A nanobody against ribosome-binding factor A

The surface covered by the binder was a stretch of beta sheet and its adjoining loops on ribosome-binding factor A from Polyangiaceae, where hydrophobic side chains lay beside charged ones. The binder was a 113-residue nanobody, numbered here sequentially along its chain and not by an antibody scheme. All structures and binding changes described below were computed predictions, not experimental observations.

Target sequence: MGKDRSRSRAGARSGVDADSLFGGTAARKAQRKERQLCRQVQEAVSDALAALRDDVLQDVWVMDVEPAPDASRLAVIVRGGPSSPPDEVVARLERVAGYVRSEVAAAITRKRAPTLTFQVLPPEVAP

Starting nanobody sequence: QVQLQESGGGLVQAGGSLRLSCAASGNISSIGSMGWYRQAPGKEREFVAAILRSGSTYYADSVKGRFTISRDNAKNTVYLQMNSLKPEDTAVYYCASISTGYWGQGTQVTVSS

Modelled complex:
């Protein structure tokens, strides 16, 4: 029902608050685009890391990608394997950050790839 | 400016329960992934639990099965339900925005035997 109900909107107000309507609709569209970008980046980062054949990075799991604070700068949240100290995971990721960014840029077909930061959570320790 | 405010700490007997809250306020549009960390006297701050934007949760081994992290996105608030508390859980508990690095001021939890 909702959004397909049409009303006159010929670039002027038609008895509803146009700023509220357009602002609300634009904000929801921007959020959906942002979530889609984050999913695409998550997949691209995961694929890039798997391709590297690095013994530490092959065990890295990309848990989420989030704006930090917006689509131009994304936080890639990862967890390393149980034997990999977070400091080592960070060091390995920094070494390959340029490669990962290039793979992301290629996968998302944007003019400018977002800046990526990596946030490493502690590994889950298996008893 | 973004502020994270913890509350709900206090003194509790071993075996008891507490629920911590972390409310975000100020100039933040939304909370992403959030975590709880703790620091006992003379020790380094350690990870306790995380909840990702997706809703997935993660816990340190020392608290699995006893603590539960949850989130109310409408209130921009994250909770830590702590059950079966032990004296070893005594610490200052901090919430943090994992993706942005903002921290709260901490709330004291003291578990007596």
């Amino acid at each position: 029902m909702g959004k397909d109900r049409s009303r006159s909107r010929a670039g002027a107000r038609s008895g509803v608050d146009a700023d509220s309507l357009f602002g609300g609709t634009a904000a929801r569209k921007a959020q959906r685009k942002e979530r889609q970008l984050c999913r695409q980046v998550q997949e691209a980062v995961s694929d890039a890391l798997a391709a590297l054949r690095d013994d530490v990075l092959q065990d890295v799991w990309v848990m989420d990608v989030e704006p930090a604070p917006d689509a131009s700068r994304l936080a890639v949240i990862v967890r390393g394997g149980p034997s990999s100290p977070p400091d080592e995971v960070v060091a390995r990721l920094e070494r390959v950050a340029g490669y990962v960014r290039s793979e992301v840029a290629a996968a998302i077909t944007r003019k400018r790839a977002p800046t990526l930061t990596f946030q490493v959570l502690p590994p889950e320790v298996a008893p | 400016q973004v502020q994270l405010q913890e509350s709900g700490g206090g003194l509790v007997q071993a075996g008891g329960s507490l629920r911590l809250s972390c409310a975000a306020s100020g100039n933040i549009s939304s909370i992403g992934s959030m975590g709880w960390y703790r620091q006992a006297p003379g020790k380094e701050r350690e990870f306790v639990a995380a909840i990702l934007r997706s809703g997935s949760t993660y816990y340190a081994d020392s608290v699995k099965g006893r603590f539960t992290i949850s989130r109310d996105n409408a209130k921009n608030t994250v909770y830590l339900q702590m059950n079966s508390l032990k004296p070893e859980d005594t610490a200052v508990y901090y919430c943090a925005s994992i993706s942005t690095g903002y921290w709260g001021q901490g709330t004291q939890v003291t578990v007596s035997s």

In the starting model, the binder's Ser33 in CDR1 hydrogen-bonded to target Glu66 through both backbone and side chain. From CDR2, Arg53 formed a salt bridge with target Asp64, while Ala50, Leu52 and Tyr58 covered target Leu121, Ile77, Met63 and Arg79. In CDR3, Ile98, Ser99 and Thr100 met target Gln119, Glu66 and Ala68, respectively. Framework residues Phe47 and Asp61 reached the target's C-terminal tail. Each candidate was made from the best design so far, called the reference, and compared with it.

R53Y, in CDR2, left predicted affinity about unchanged. Besides its salt bridge, the arginine had hydrogen-bonded to the backbone of target Val65 and rested against Glu66. Tyrosine lay against target Cys38, Glu66 and Pro67 and made a backbone hydrogen bond to Asp64, which also gained bonds from the binder's Ser54. These contacts plausibly offset the lost charge pair. Arg53 stayed.

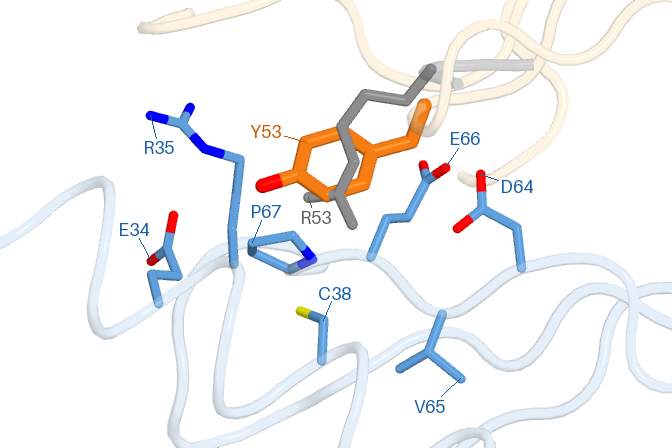
R53Y near target Cys38, Asp64, Val65, Glu66 and Pro67, with the old side chain gray, the new one orange and target residues blue. Here and below, any dashes link polar atoms that lie close in one sampled model; some don't hold up in repeat predictions, and the text doesn't count them.

S30I in CDR1 and Y58Q in CDR2 were evaluated together, and the computed call was neutral. Neither serine nor isoleucine at position 30 held a steady contact. Glutamine at 58 exchanged the tyrosine's contacts with target Met63 and Arg79 for one with Leu121, suggesting that the ring was dispensable. Neither substitution was kept.

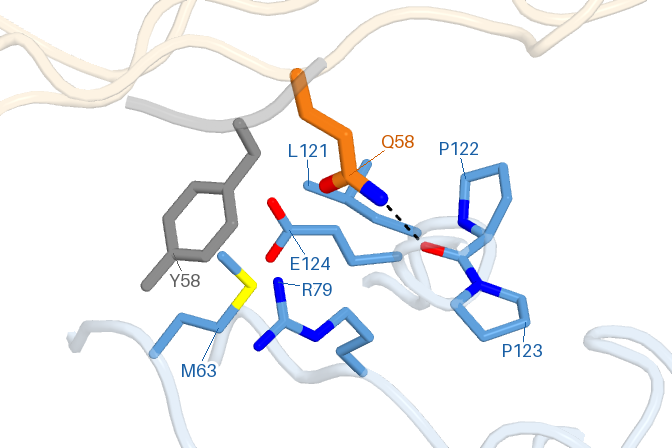
Y58Q beside target Met63, Arg79 and Leu121.

Taken together, S33N in CDR1 and S99R in CDR3 appeared to disfavor predicted binding strongly. Both serines had touched target Glu66, and the candidate could not be placed reliably on the target. Arginine might seem a natural partner for glutamate, but larger residues may have crowded this spot or broken the bonds from position 33. The blame could not be divided, and both were discarded.

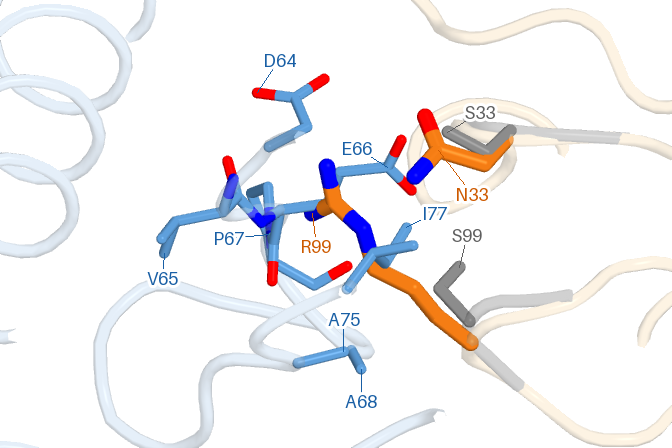
S33N and S99R laid onto the reference pose, near target Glu66, Ala68, Ala75 and Ile77.

Modelled binding strength for T100Y, in CDR3, seemed level with the reference. Tyrosine kept the threonine's contact with target Ala68 and extended to Pro69, while the binder's Ile98 picked up Ile77. Aromatic rings often sit well against proline, but the added contact brought no clear benefit, and Thr100 remained.

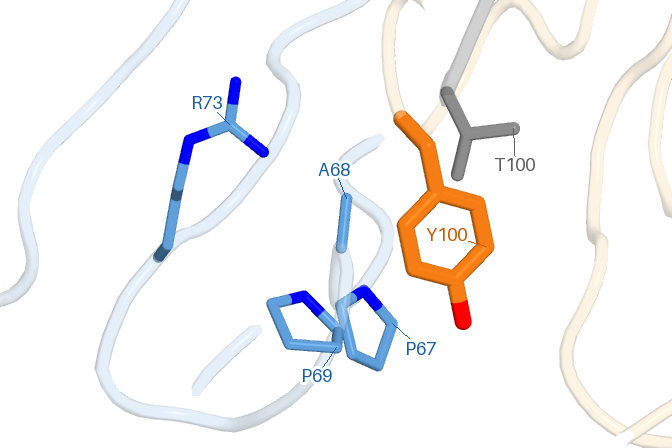
T100Y beside target Ala68 and Pro69.

The CDR2 pair L52M and Y58F did little to predicted affinity. Leucine had rested on target Ile77, whereas methionine only grazed it and its neighbors, and the binder's Ile98 now met Ile77. Phenylalanine, lacking the tyrosine hydroxyl, kept target Met63 but lost Arg79. Both positions apparently tolerated a change of hydrophobic side chain, and the reference stood.

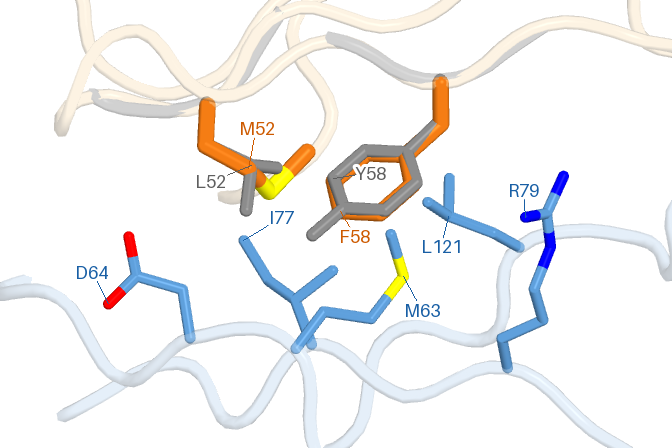
L52M and Y58F near target Met63, Ile77, Arg79 and Leu121, with the reference laid onto the new pose.

For S54Y in CDR2 with S99D in CDR3, the computed verdict was unfavorable. Ser54 had made no steady contact, while Ser99 had touched target Glu66. The candidate yielded no trustworthy pose. An aspartate beside Glu66 would be expected to repel it, although the bulky tyrosine could also have contributed. Both were dropped.

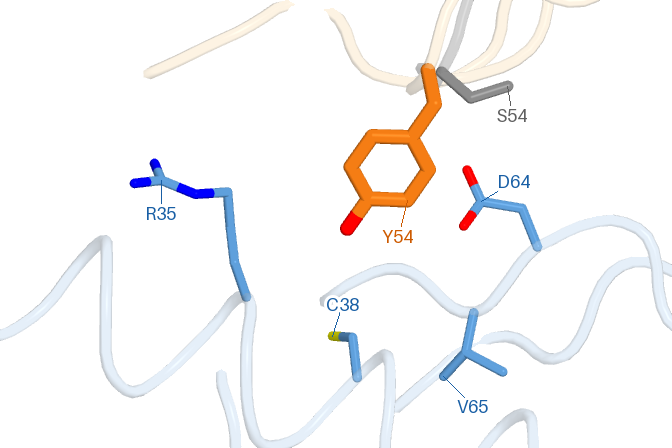
S54Y laid onto the reference pose, near target Arg35, Cys38, Asp64 and Val65.

In combination, Y58D and S99H appeared to weaken predicted binding greatly. Again the binder's placement was too uncertain for new contacts to be read. Aspartate replaced a ring that had covered target Met63 and Arg79, and histidine added bulk beside Glu66. Every candidate that had enlarged position 99 had fared badly, which suggested limited room there, though each carried another substitution. The reference was retained.

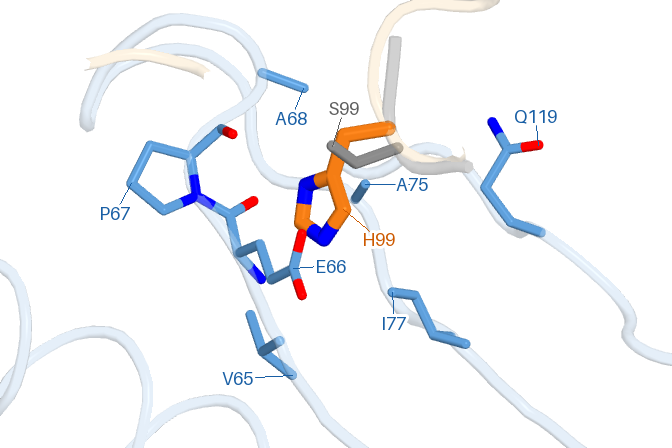
S99H laid onto the reference pose, near target Glu66, Ala75, Ile77 and Gln119.

With G32F, in CDR1, modelled binding seemed stronger than for the reference. Glycine had only brushed target Glu66. Phenylalanine lay against Glu66 and Pro67 and reached Asp19 and Ser20 in the target's N-terminal region. The pose shifted, and the binder's Arg53 came away from Glu66. A side chain here may have filled empty space or restrained a loop that glycine had left flexible. This candidate became the reference.

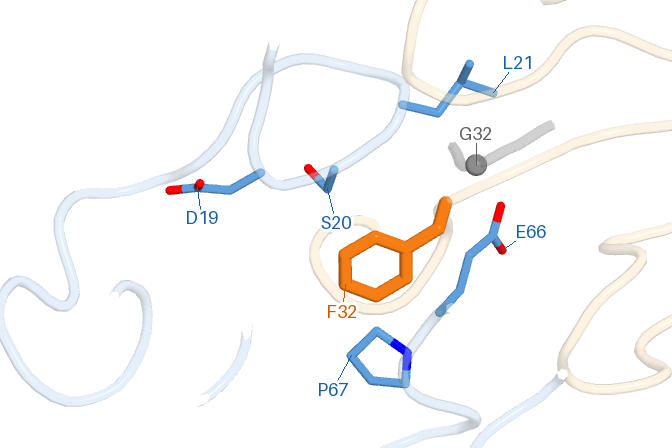
G32F with target Asp19, Ser20, Glu66 and Pro67.

Y58I together with S99A raised predicted affinity. In the reference, Tyr58 had touched target Met63, Arg79 and Leu121, and Ser99 had hydrogen-bonded to Glu66. Isoleucine kept only Arg79, and alanine sat against Glu66 without a hydrogen bond. The pose moved, and the binder's Ile98 gained target Ile77. The smaller nonpolar residues may have let the surfaces settle together, but neither could be credited alone. Both were carried forward.

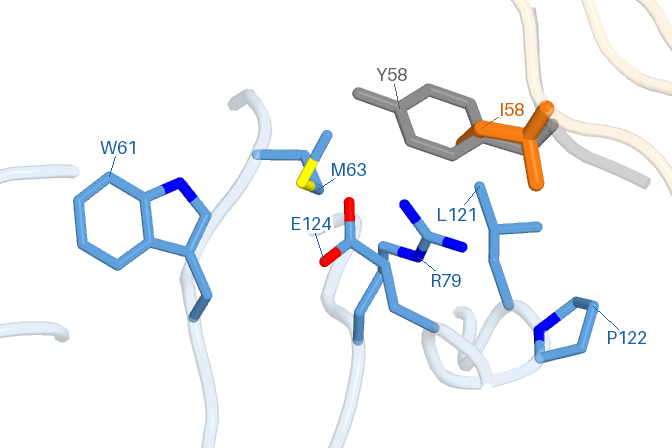
Y58I near target Met63, Arg79 and Leu121.

I58N and A99I were assessed as a pair, and the prediction was unfavorable. Asparagine hydrogen-bonded to target Arg79 and added Met63 and Leu121, while isoleucine spread from Glu66 to Ala75, Ile77 and Gln119. The pose shifted, bringing the binder's framework against target Pro123, but its Ile98 lost Ile77 and its Thr100 lost Ala68. Bulk at 99 may have displaced the rest of CDR3, although the asparagine could not be cleared. Despite the new contacts, the pair was set aside.

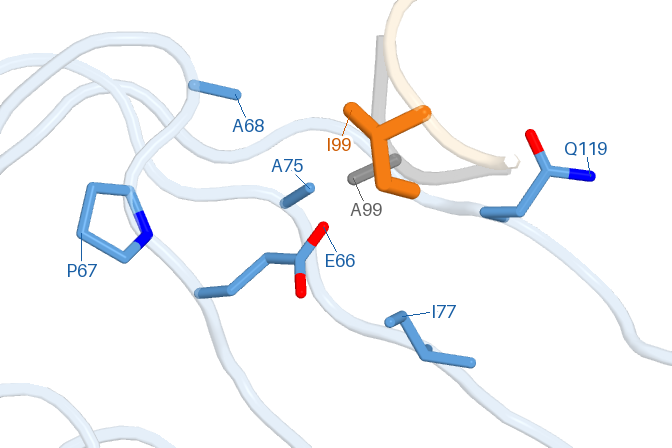
A99I among target Glu66, Ala75, Ile77 and Gln119.

Taken on its own, F32M appeared neutral for predicted binding. Phenylalanine, in this reference, covered target Glu66 and Pro67, whereas methionine scarcely reached Glu66. The binder's Arg53 gained a salt bridge to Glu66, which may have compensated. The earlier improvement might therefore have owed as much to replacing glycine as to the ring itself. Phe32 stayed.

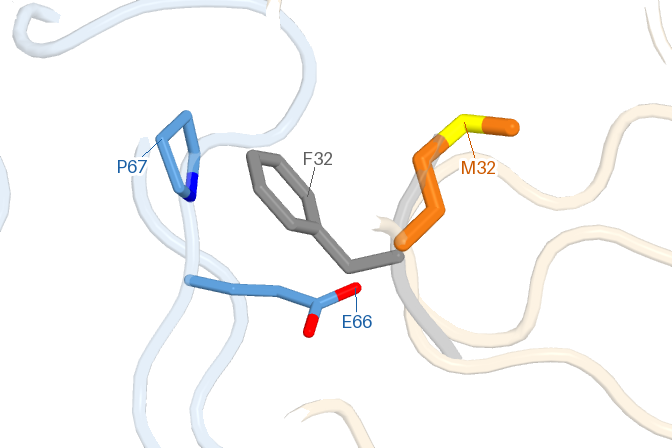
F32M beside target Glu66 and Pro67.

Computed binding strength for S33T with R53G seemed lower than for the reference. Threonine preserved the hydrogen bonds to target Glu66 and touched Ile77, which the binder's Ile98 lost. Glycine gave up the salt bridge to Asp64 and the bond to the Val65 backbone and, unlike the earlier tyrosine, offered almost nothing in return. That loss was the likelier cause, though it was not isolated. Neither substitution was adopted.

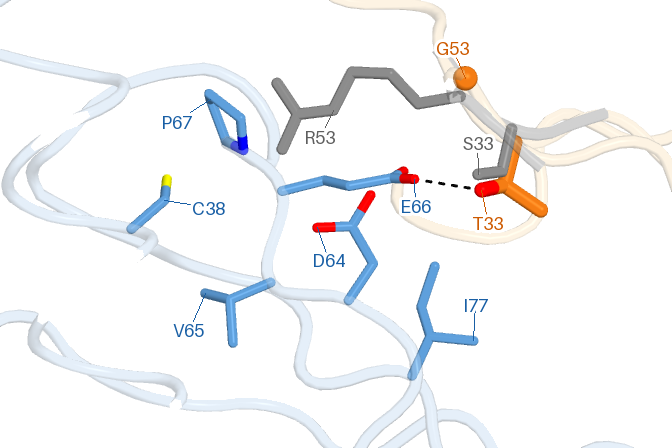
S33T and R53G near target Asp64, Val65, Glu66 and Ile77.

Introducing L52I and S56I into CDR2 raised predicted affinity. Leu52 had by then been resting on target Met63, and isoleucine made only glancing contacts. At 56, where serine had held no steady contact, isoleucine lay against target Trp61 and Met63, and the binder's Ile58 also gained Met63. Covering this hydrophobic patch was a plausible source of the gain, although the substitutions were not separated. The binder's Arg53 also drew near the like-charged target Arg35. This candidate became the reference.

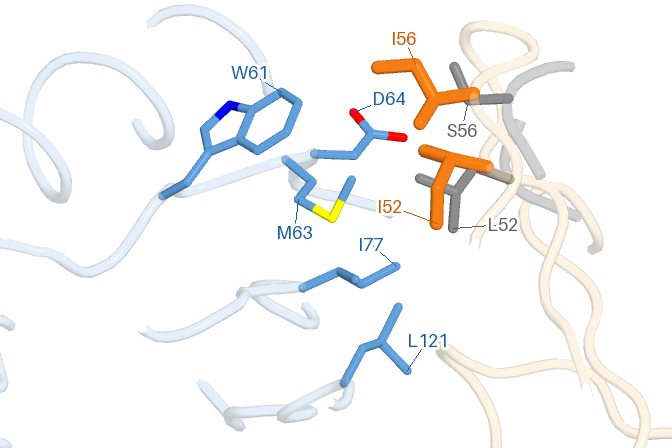
L52I and S56I near target Trp61, Met63, Ile77 and Leu121.

I28V in CDR1 and G101N in CDR3 were evaluated together, with a neutral prediction. Neither position engaged the target steadily before or after, which probably explained the result. The reference was unchanged.

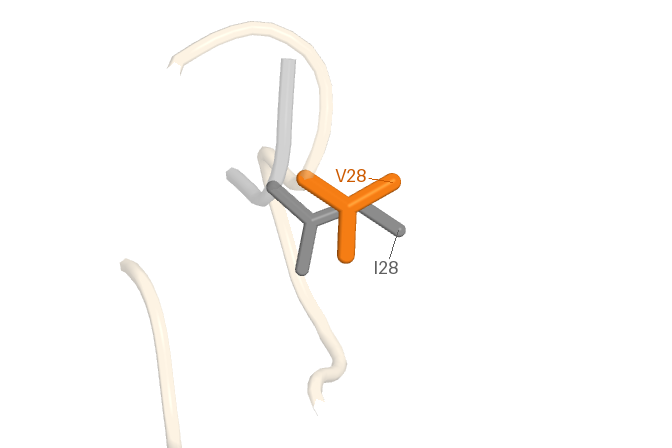
I28V, with no target residue close enough to be drawn.

Paired instead with S30T, I28V again appeared neutral for modelled binding. Position 28 remained out of contact. Ser30 had come to touch target Pro69, and threonine did the same, its extra methyl group apparently adding little. Neither was kept.

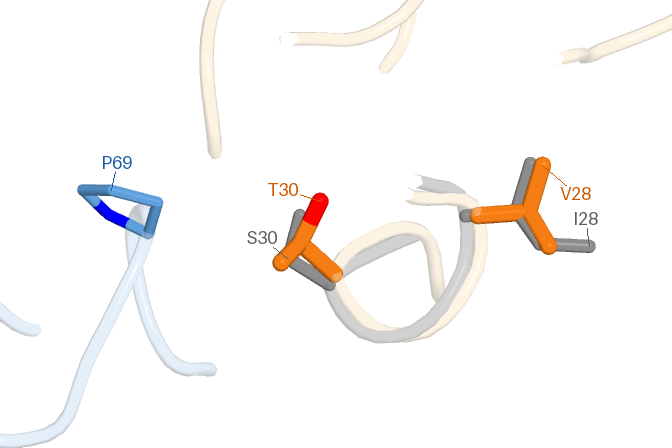
S30T and I28V, with target Pro69.

Predicted binding strength for G101N alone seemed level with the reference. Like glycine, asparagine found no steady partner, although the pose shifted and the binder's Thr100 reached target Pro69. Gly101 remained.

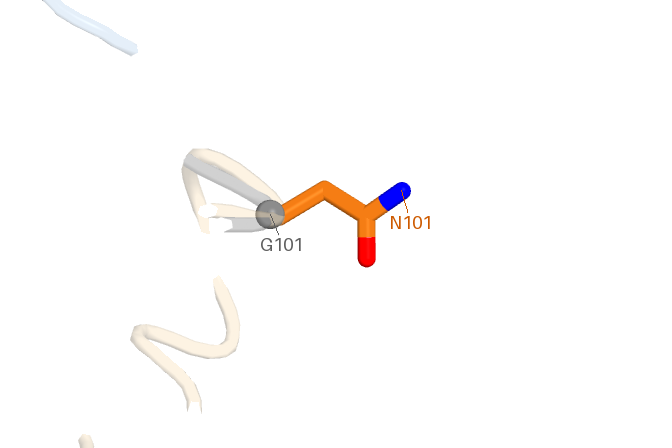
G101N, with no target residue close enough to be drawn.

I31S, in CDR1, kept computed affinity about where it was. Neither side chain engaged the target steadily. Elsewhere, the binder's Arg53 regained target Glu66 and its Ser30 lost Pro69. The interface evidently did not depend on a hydrophobic residue at 31, and the reference stood.

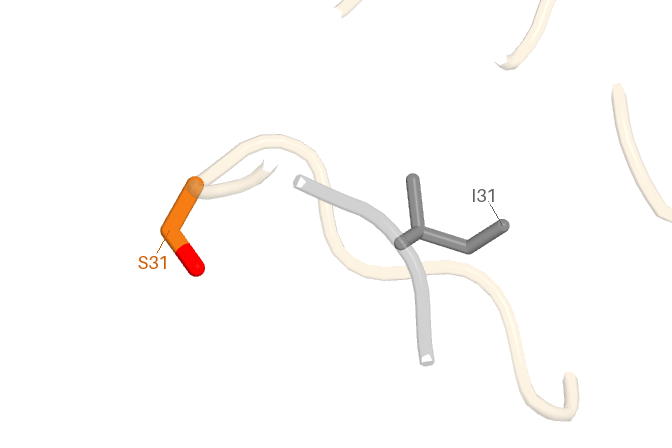
I31S with the reference laid onto the new pose and no target residue close enough to be drawn.

For S29D in CDR1 with G101N, the computed call was neutral. Aspartate skimmed target Ser20 and Gln31, where serine had made no steady contact, and position 101 stayed free. In a shifted pose, the binder's Ile31 and Phe32 engaged target Leu21 and Asp19. However, its Ser33 lost the backbone bond to Glu66, Ser30 lost Pro69 and Ile98 lost Ile77. Gains and losses may have cancelled, and the pair was not adopted.

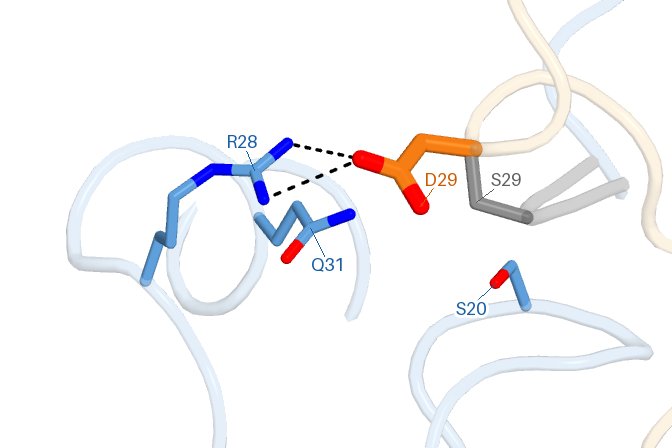
S29D near target Ser20, Arg28 and Gln31.

The best design overall carried G32F, L52I, S56I, Y58I and S99A. It was predicted to bind far better than the starting nanobody, and its interface was modelled with confidence.

Final nanobody sequence: QVQLQESGGGLVQAGGSLRLSCAASGNISSIFSMGWYRQAPGKEREFVAAIIRSGITIYADSVKGRFTISRDNAKNTVYLQMNSLKPEDTAVYYCASIATGYWGQGTQVTVSS

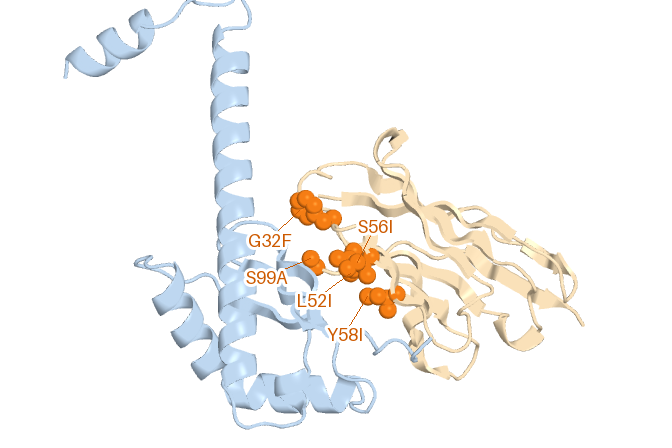
The final complex, with the target pale blue, the binder pale orange and side chains that differ from the start as orange spheres.

The predictions favored a close fit around target Glu66, with a small hydrogen-bonding residue at binder position 33, a sizeable side chain in place of glycine at 32, and alanine at 99. Position 53 was best served by a large residue able to engage the strand around target Asp64, whether arginine or tyrosine. The favored design also covered target Trp61, Met63, Arg79 and Leu121 with isoleucines at 56 and 58, while its Ile98 met Ile77 and Gln119 and its Phe47 met Leu121 and Pro122. The tested substitutions at 28 to 31, 100 and 101 offered little. Bulk or charge at 99 was the clearest thing to avoid, followed by glycine at 53 and aspartate or asparagine at 58, although all of these cautions came from paired substitutions.